Student: How does a small protein grip a site made of greasy β-strands bordered by charged loops? The target is the ExsA-like N-terminal regulatory domain-containing protein from Helicobacter trogontum.

Target sequence: MSNKIVGMYHFPQDLKKFKDIPLFLGEHIAFAAYKQEKTYASRVHVQMHSFILIQEGSKILHTKNGDVKISAGEGLFLKADHYTLSNIIADNAPYQAILLFLIIRL

Starting binder, 87 residues: GKLKLNIELDLNKLKEFKEDVLIVRFDVEGDKLKVIIEDSDGKKIEQEFKLDKKEKQEDIKKLFKGGDIKVKYDFDTNILKLSIEYN

Structure prediction before any mutation:
Amino acid sequence: MSNKIVGMYHFPQDLKKFKDIPLFLGEHIAFAAYKQEKTYASRVHVQMHSFILIQEGSKILHTKNGDVKISAGEGLFLKADHYTLSNIIADNAPYQAILLFLIIRL
Amino acid sequence: GKLKLNIELDLNKLKEFKEDVLIVRFDVEGDKLKVIIEDSDGKKIEQEFKLDKKEKQEDIKKLFKGGDIKVKYDFDTNILKLSIEYN
């Protein structure tokens, strides 16, 4: 794995800056049809608890205890926190995922 | 045929998990879909939903890729509803 971090984001807030990404920002929910054209690693401040449903490509979550890989057809639930992750494109197709951010009383 | 999926998740059940990262899996058996949420120690919750017809695992992947997704979230009850429809 390259140790180069390319993206640095606060989600869902920074999703407003992405061109051509459908985004709904509500009081207790944000929803995005996220697309990423190139494989790269990012540091992401997940501002709200999040479900991520991977449609195309894969995601690697980089943790102190090793990497967790999630492929198309699977998902993650992430509590609000900071994460280092890589989104990996598919053969001749961008990485695509549905991102849900929720205010959840846990 | 037309494929519809309606998922209703009680997010209060997420209180059972101490870990910040949970894996979400979808497992299809005939006309039933299991939504499985699992931590790194193997603790999991499962909810089962009836499909309109028998489906294969790979067809659920196509549903998420190409389906029309509608989301409704009730903040007062912590209930998340997902409706996905593929023609």

Tutor: It has to cover nonpolar surface while satisfying the polar groups it buries. All structures and binding changes here come from computer prediction, with no laboratory measurement. Each mutant alters the binder and is compared with the parent sequence, the best design so far.

Student: The binder's loop residue Phe75 touches target His28, Ile103 and Arg105. Is Phe75→Val predicted to help or harm binding?

Tutor: Neither, really, so the parent stays. Valine loses the packing against Arg105 but keeps the backbone hydrogen bond to it and the other contacts. An aromatic ring seems unnecessary here.

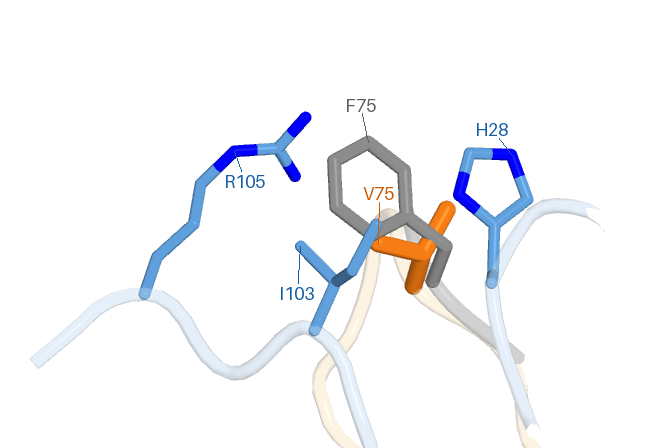
Phe75→Val near target His28, Ile103 and Arg105, with old side chains gray, new ones orange and target residues blue. Only one of the repeated predictions is pictured each time, with dashes for its possible hydrogen bonds; only those that persist from model to model count as bonds in the text.

Student: Binder Val21, in strand 2, meets target Leu61, Leu78 and Tyr83. Is Val21→Glu/Phe75→Ile a stronger or weaker binder?

Tutor: Much weaker, by prediction. Glutamate has the same neighbours, which puts a charge against nonpolar side chains, probably at a cost in lost hydration. Isoleucine also loses its hold on target Arg105, so the blame may be shared.

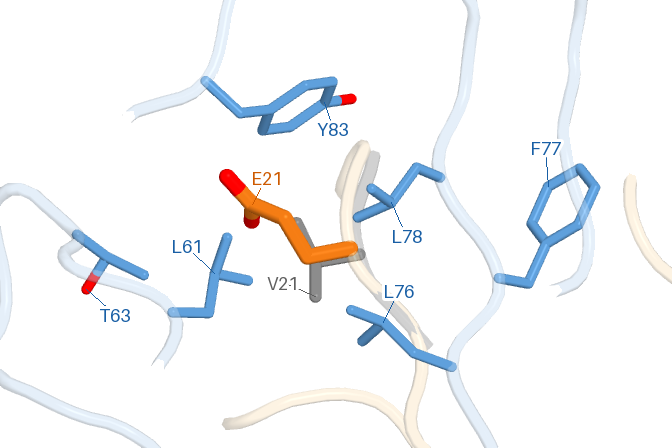
Val21→Glu near target Leu61, Leu78 and Tyr83.

Student: Binder Phe26, in the same strand, rests on target Leu53. With Phe26→Met/Phe75→Leu, is binding predicted to drop?

Tutor: Yes, it drops. Methionine still reaches Leu53, but binder residues 75 and 78 both lose hydrogen bonds to target Arg105. That loosened loop could be responsible, as could replacing a rigid ring with a flexible chain.

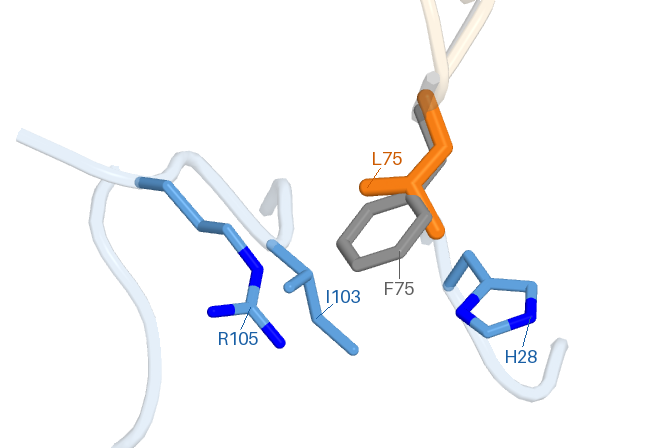
Phe75→Leu near target His28, Ile103 and Arg105.

Student: Binder Arg25 only grazes target Glu74. Is the Arg25→Phe mutant predicted to bind more strongly?

Tutor: No, it appears comparable. The ring lies against Glu74, but a carboxylate presumably offers it little hydrophobic reward.

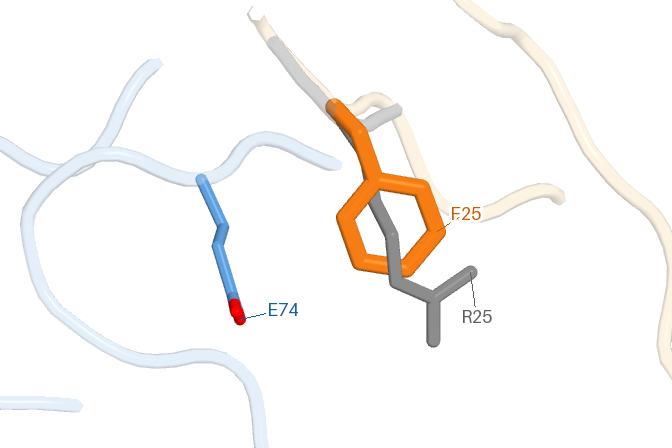
Arg25→Phe beside target Glu74.

Student: Binder Val24 touches target Phe51, Gly75 and Leu76, and pairs backbones with Gly75. Would you call Val21→Glu/Val24→Ile stronger or weaker?

Tutor: Far weaker in the model. Isoleucine keeps all of valine's contacts, while Glu21 again sits among target Leu61, Leu78 and Tyr83. Both glutamate mutants fare badly, which points to that charge, although it is never tested alone.

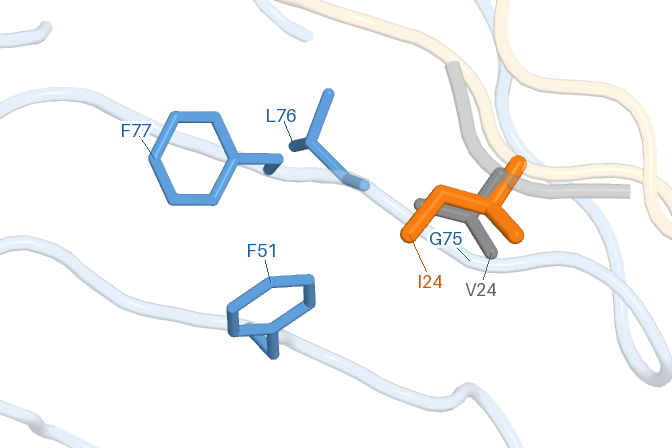
Val24→Ile near target Phe51, Gly75, Leu76 and Phe77.

Student: Binder Lys65, in helix 2, forms a salt bridge with target Glu56. How does Lys65→Phe compare with the parent sequence in affinity?

Tutor: The predictions match closely. The bridge disappears and the ring settles against target Gln96. Either the new packing compensates or the bridge is worth little.

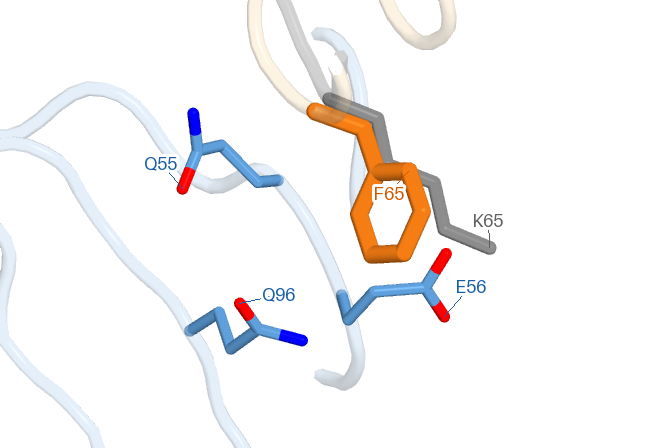
Lys65→Phe near target Gln55, Glu56 and Gln96.

Student: Binder Lys15, in helix 1, touches target Leu106, and Val71, in strand 5, touches target Ile29, Phe31 and Leu100. Does Lys15→Leu/Val71→Leu help or harm?

Tutor: Neither is predicted. Leu15 shifts to target His49 and Ile104, while Leu71 lets go of Ile29 and keeps the rest. Gains and losses in packing may cancel.

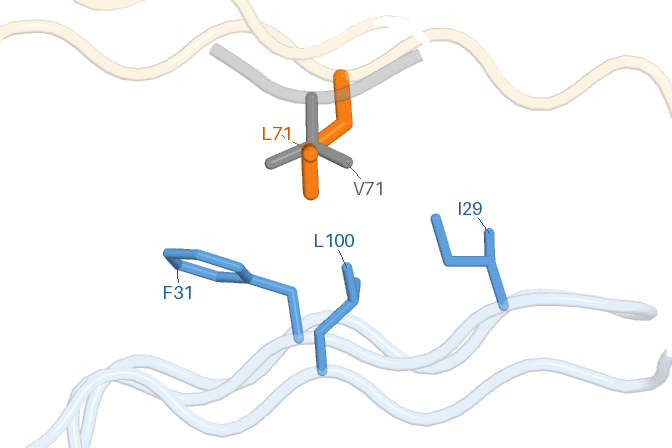
Val71→Leu near target Ile29, Phe31 and Leu100.

Student: Binder Leu11, also in helix 1, lies against target Phe51 and Ile104. Is Leu11→Asp/Lys15→Ala stronger or weaker than the parent?

Tutor: It is predicted to be much weaker, with no reliable placement on the target, so new contacts cannot be read. A carboxylate facing that greasy patch is the likely trouble, though alanine may also forfeit the contact with target Leu106.

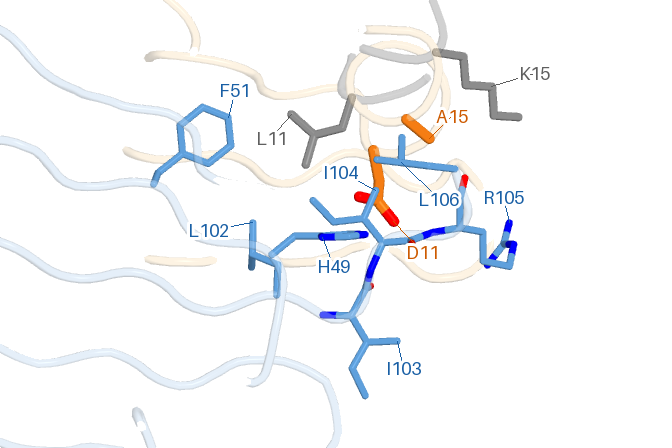
Leu11→Asp/Lys15→Ala laid onto the parent's pose, near target Phe51, Ile104 and Leu106.

Student: Binder Asn78, in strand 6, hydrogen-bonds to the backbone of target Arg105. Assuming Asn78→Gln, is binding expected to drop?

Tutor: No, it is expected to rise, and this becomes the parent sequence. Glutamine keeps the hydrogen bond and now also nestles against target Ile104 and Arg105. Its extra methylene probably adds packing while the amide does the same job.

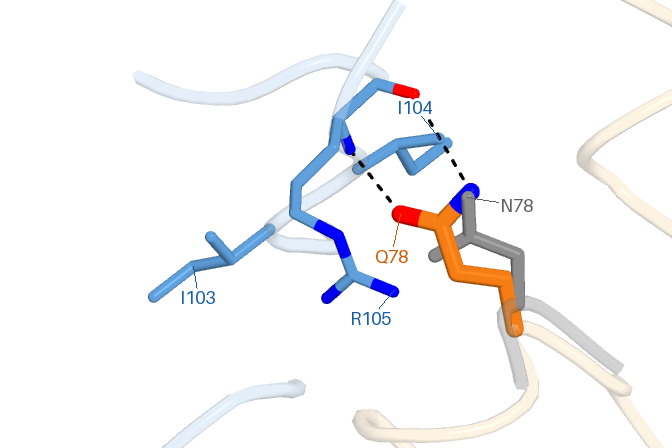
Asn78→Gln near target Ile103, Ile104 and Arg105.

Student: Binder Tyr73, in strand 5, touches target His28, Ile29 and Leu102 and hydrogen-bonds to the Ile103 backbone. Is Tyr73→Leu/Gln78→Thr predicted to bind more strongly?

Tutor: No, far more weakly, and its position on the target becomes uncertain. Leucine has no hydroxyl, and threonine is shorter than either amide, so both side-chain links to the target's backbone may be lost. Their shares cannot be separated.

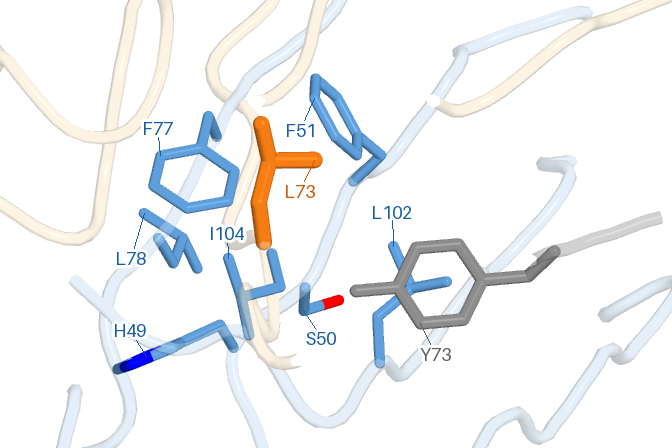
Tyr73→Leu laid onto the parent's pose, with target Phe51, Leu102 and Ile104 among the residues drawn.

Student: Back to binder Val24, beside target Phe51, Gly75 and Leu76. Would Val24→Asn be stronger or weaker?

Tutor: Much weaker, the model suggests. The backbone bond to Gly75 survives, but contact with Leu76 goes, and binder Ile23 and Leu80 lose touch with target Ile70 and Phe51, respectively. A polar amide probably suits this nonpolar spot poorly, and asparagine is less inclined than valine to form a strand.

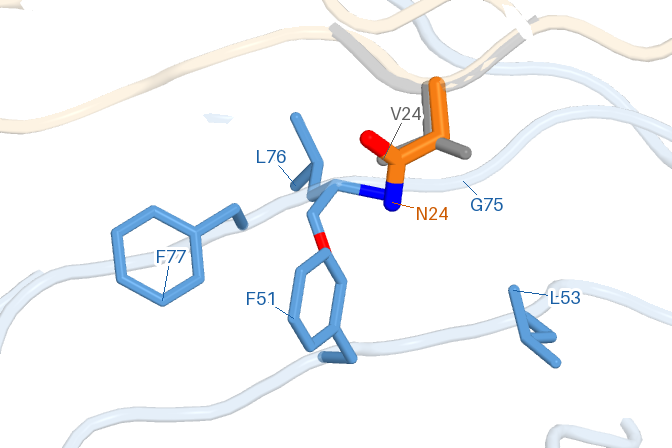
Val24→Asn near target Phe51, Leu53, Gly75 and Leu76.

Student: Binder Val21 still meets target Leu61, Leu78 and Tyr83, and Phe64, in helix 2, bonds through its backbone to target Gln55. How does Val21→Ser/Phe64→Ile compare?

Tutor: It outperforms the parent in predicted affinity and replaces it. Serine only brushes target Leu61, Phe77 and Leu78, while isoleucine keeps the Gln55 bond and adds contact with target Gly73. Binder Glu19 and Asp20 gain backbone hydrogen bonds to target Lys79 and Tyr83, respectively. A smaller residue at 21 may let that loop settle, but neither mutation can take sole credit. Position 21 apparently need not be greasy, so glutamate's likely problem is its charge or length.

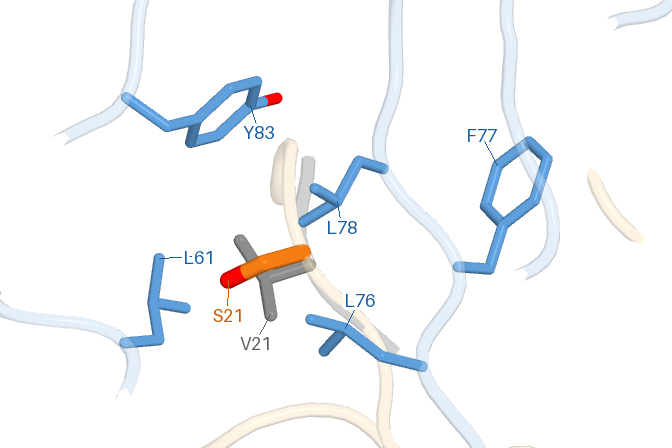
Val21→Ser near target Leu61, Phe77, Leu78 and Tyr83.

Student: Binder Phe17, in the loop after helix 1, makes a backbone hydrogen bond to target Lys79. Does Phe17→Asp help or harm?

Tutor: It harms predicted binding greatly, although that bond remains. Helix 1 rearranges its contacts: binder Leu11 and Leu14 leave target Phe51, and Lys15 leaves target Leu106. The ring may hold the helix in position from within the binder.

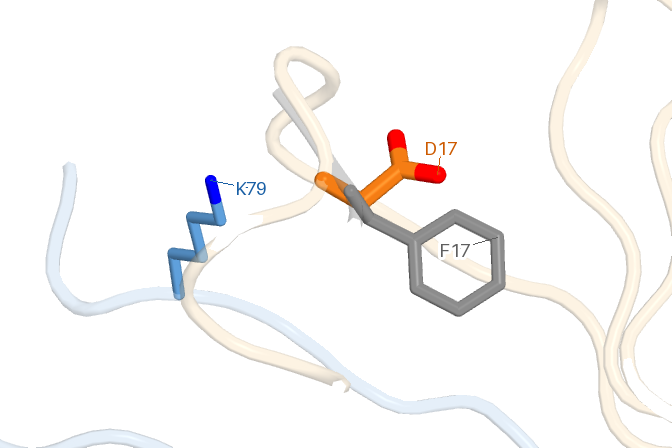
Phe17→Asp beside target Lys79.

Student: Binder Asp20 pairs backbones with target Lys79, bonds to Tyr83 and sits near the like charge of Asp81. Is Asp20→Met stronger or weaker?

Tutor: Neither; it is modelled about on par. Methionine keeps the backbone bonds and leans on Lys79 and Asp81. Removing the repulsion seems to gain little.

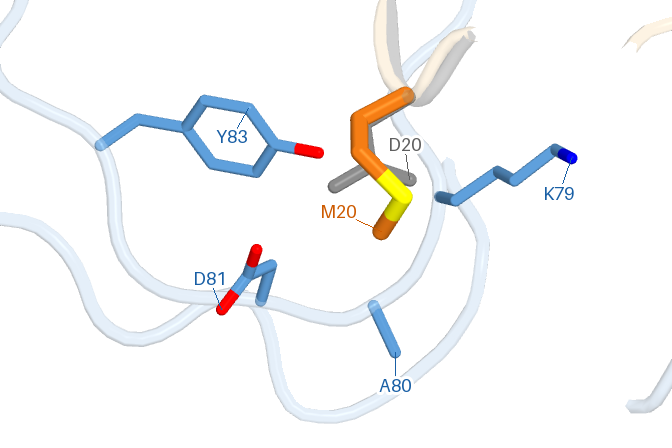
Asp20→Met near target Lys79, Asp81 and Tyr83.

Student: Suppose that same aspartate, next to target Lys79 and Asp81, undergoes Asp20→Glu. Is binding predicted to drop?

Tutor: No, it stays level. Glutamate adds packing against target Tyr83 and remains near Asp81. All these side chains keep the same backbone bonds, which are probably what matters here.

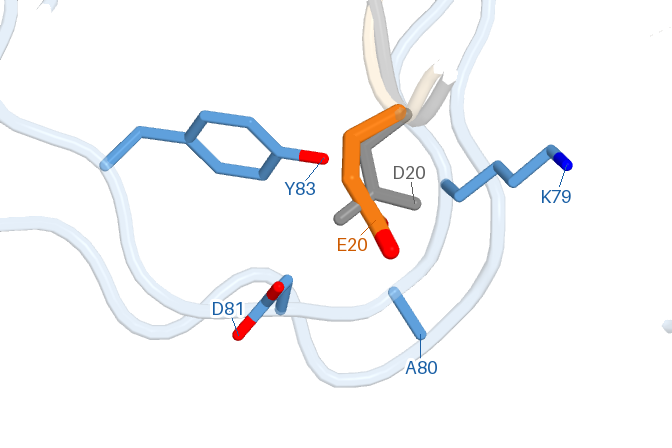
Asp20→Glu near target Lys79, Asp81 and Tyr83.

Student: Binder Leu80, in strand 6, touches target Phe51 and Leu102, and Phe17 still bonds to target Lys79. Is Phe17→Leu/Leu80→Ala predicted to bind more strongly?

Tutor: No, much more weakly. Alanine scarcely reaches Leu102, Leu17 has no lasting target contact, and binder Leu14 comes off Phe51. A gap in the hydrophobic core and a poorly supported helix could both contribute.

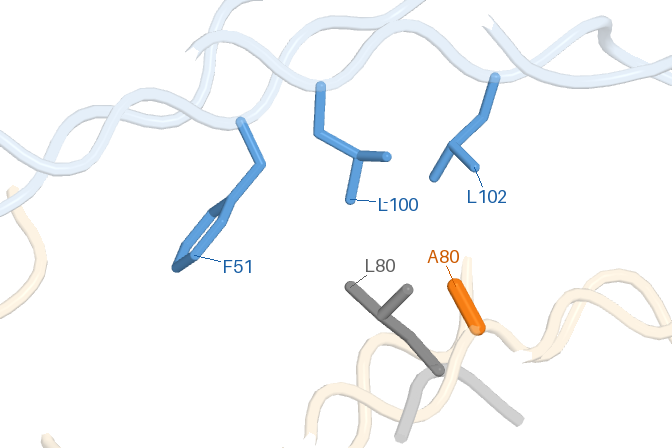
Leu80→Ala near target Phe51, Leu100 and Leu102.

Student: Binder Asp27, in strand 2, has no consistent target contact, while Phe75 still touches target His28, Ile103 and Arg105. Would Asp27→Glu/Phe75→Val be stronger or weaker?

Tutor: Neither, as computed, so the parent stays. Glutamate also finds no stable partner, and valine again keeps His28, Ile103 and the backbone bond to Arg105. Those contacts seem sufficient.

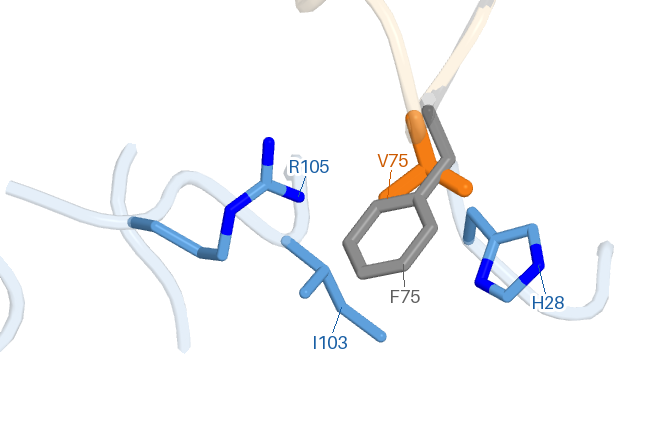
Phe75→Val in this mutant, near target His28, Ile103 and Arg105.

Student: Which design comes out best overall?

Tutor: The one carrying Val21→Ser/Phe64→Ile/Asn78→Gln. Its modelled interface is confident, and it is predicted to bind far better than the starting binder.

Final sequence: GKLKLNIELDLNKLKEFKEDSLIVRFDVEGDKLKVIIEDSDGKKIEQEFKLDKKEKQEDIKKLIKGGDIKVKYDFDTQILKLSIEYN

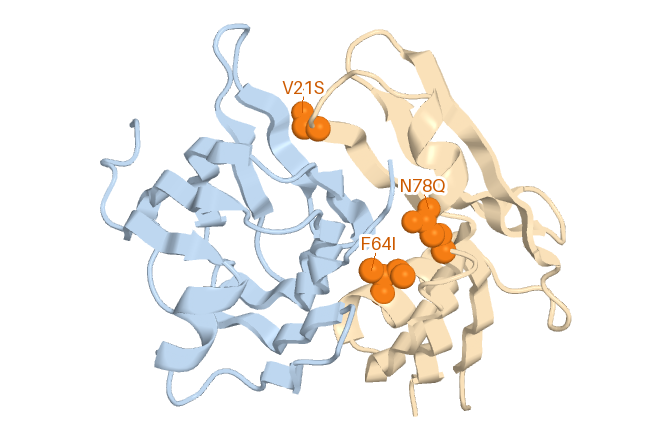
The final complex, with the target pale blue, the binder pale orange and side chains that differ from the start as orange spheres.

Student: What does this target want from a binder?

Tutor: The predictions favor a paired strand surrounded by hydrophobic packing. Binder Leu22 and Val24 pair backbones with target Phe77 and Gly75, while nonpolar side chains at binder 11, 14, 24 and 80 gather around target Phe51. Phenylalanine is favored at binder 17, perhaps as internal support.

Along the target's Ile103 to Arg105 stretch, they favor side chains that both pack and hydrogen-bond to the backbone: tyrosine at binder 73 and glutamine at 78. A small neutral residue suits binder 21, with serine doing well alongside Ile64. Binder 20, 25 and 65 tolerate quite different chemistry, and 75 accepts valine.

They disfavor aspartate at binder 17 and asparagine at 24. From paired mutations, and so less certainly, they also warn against acids at 11 or 21, shrinking Leu80, and giving up the hydrogen bonds to the target's Ile103 and Arg105.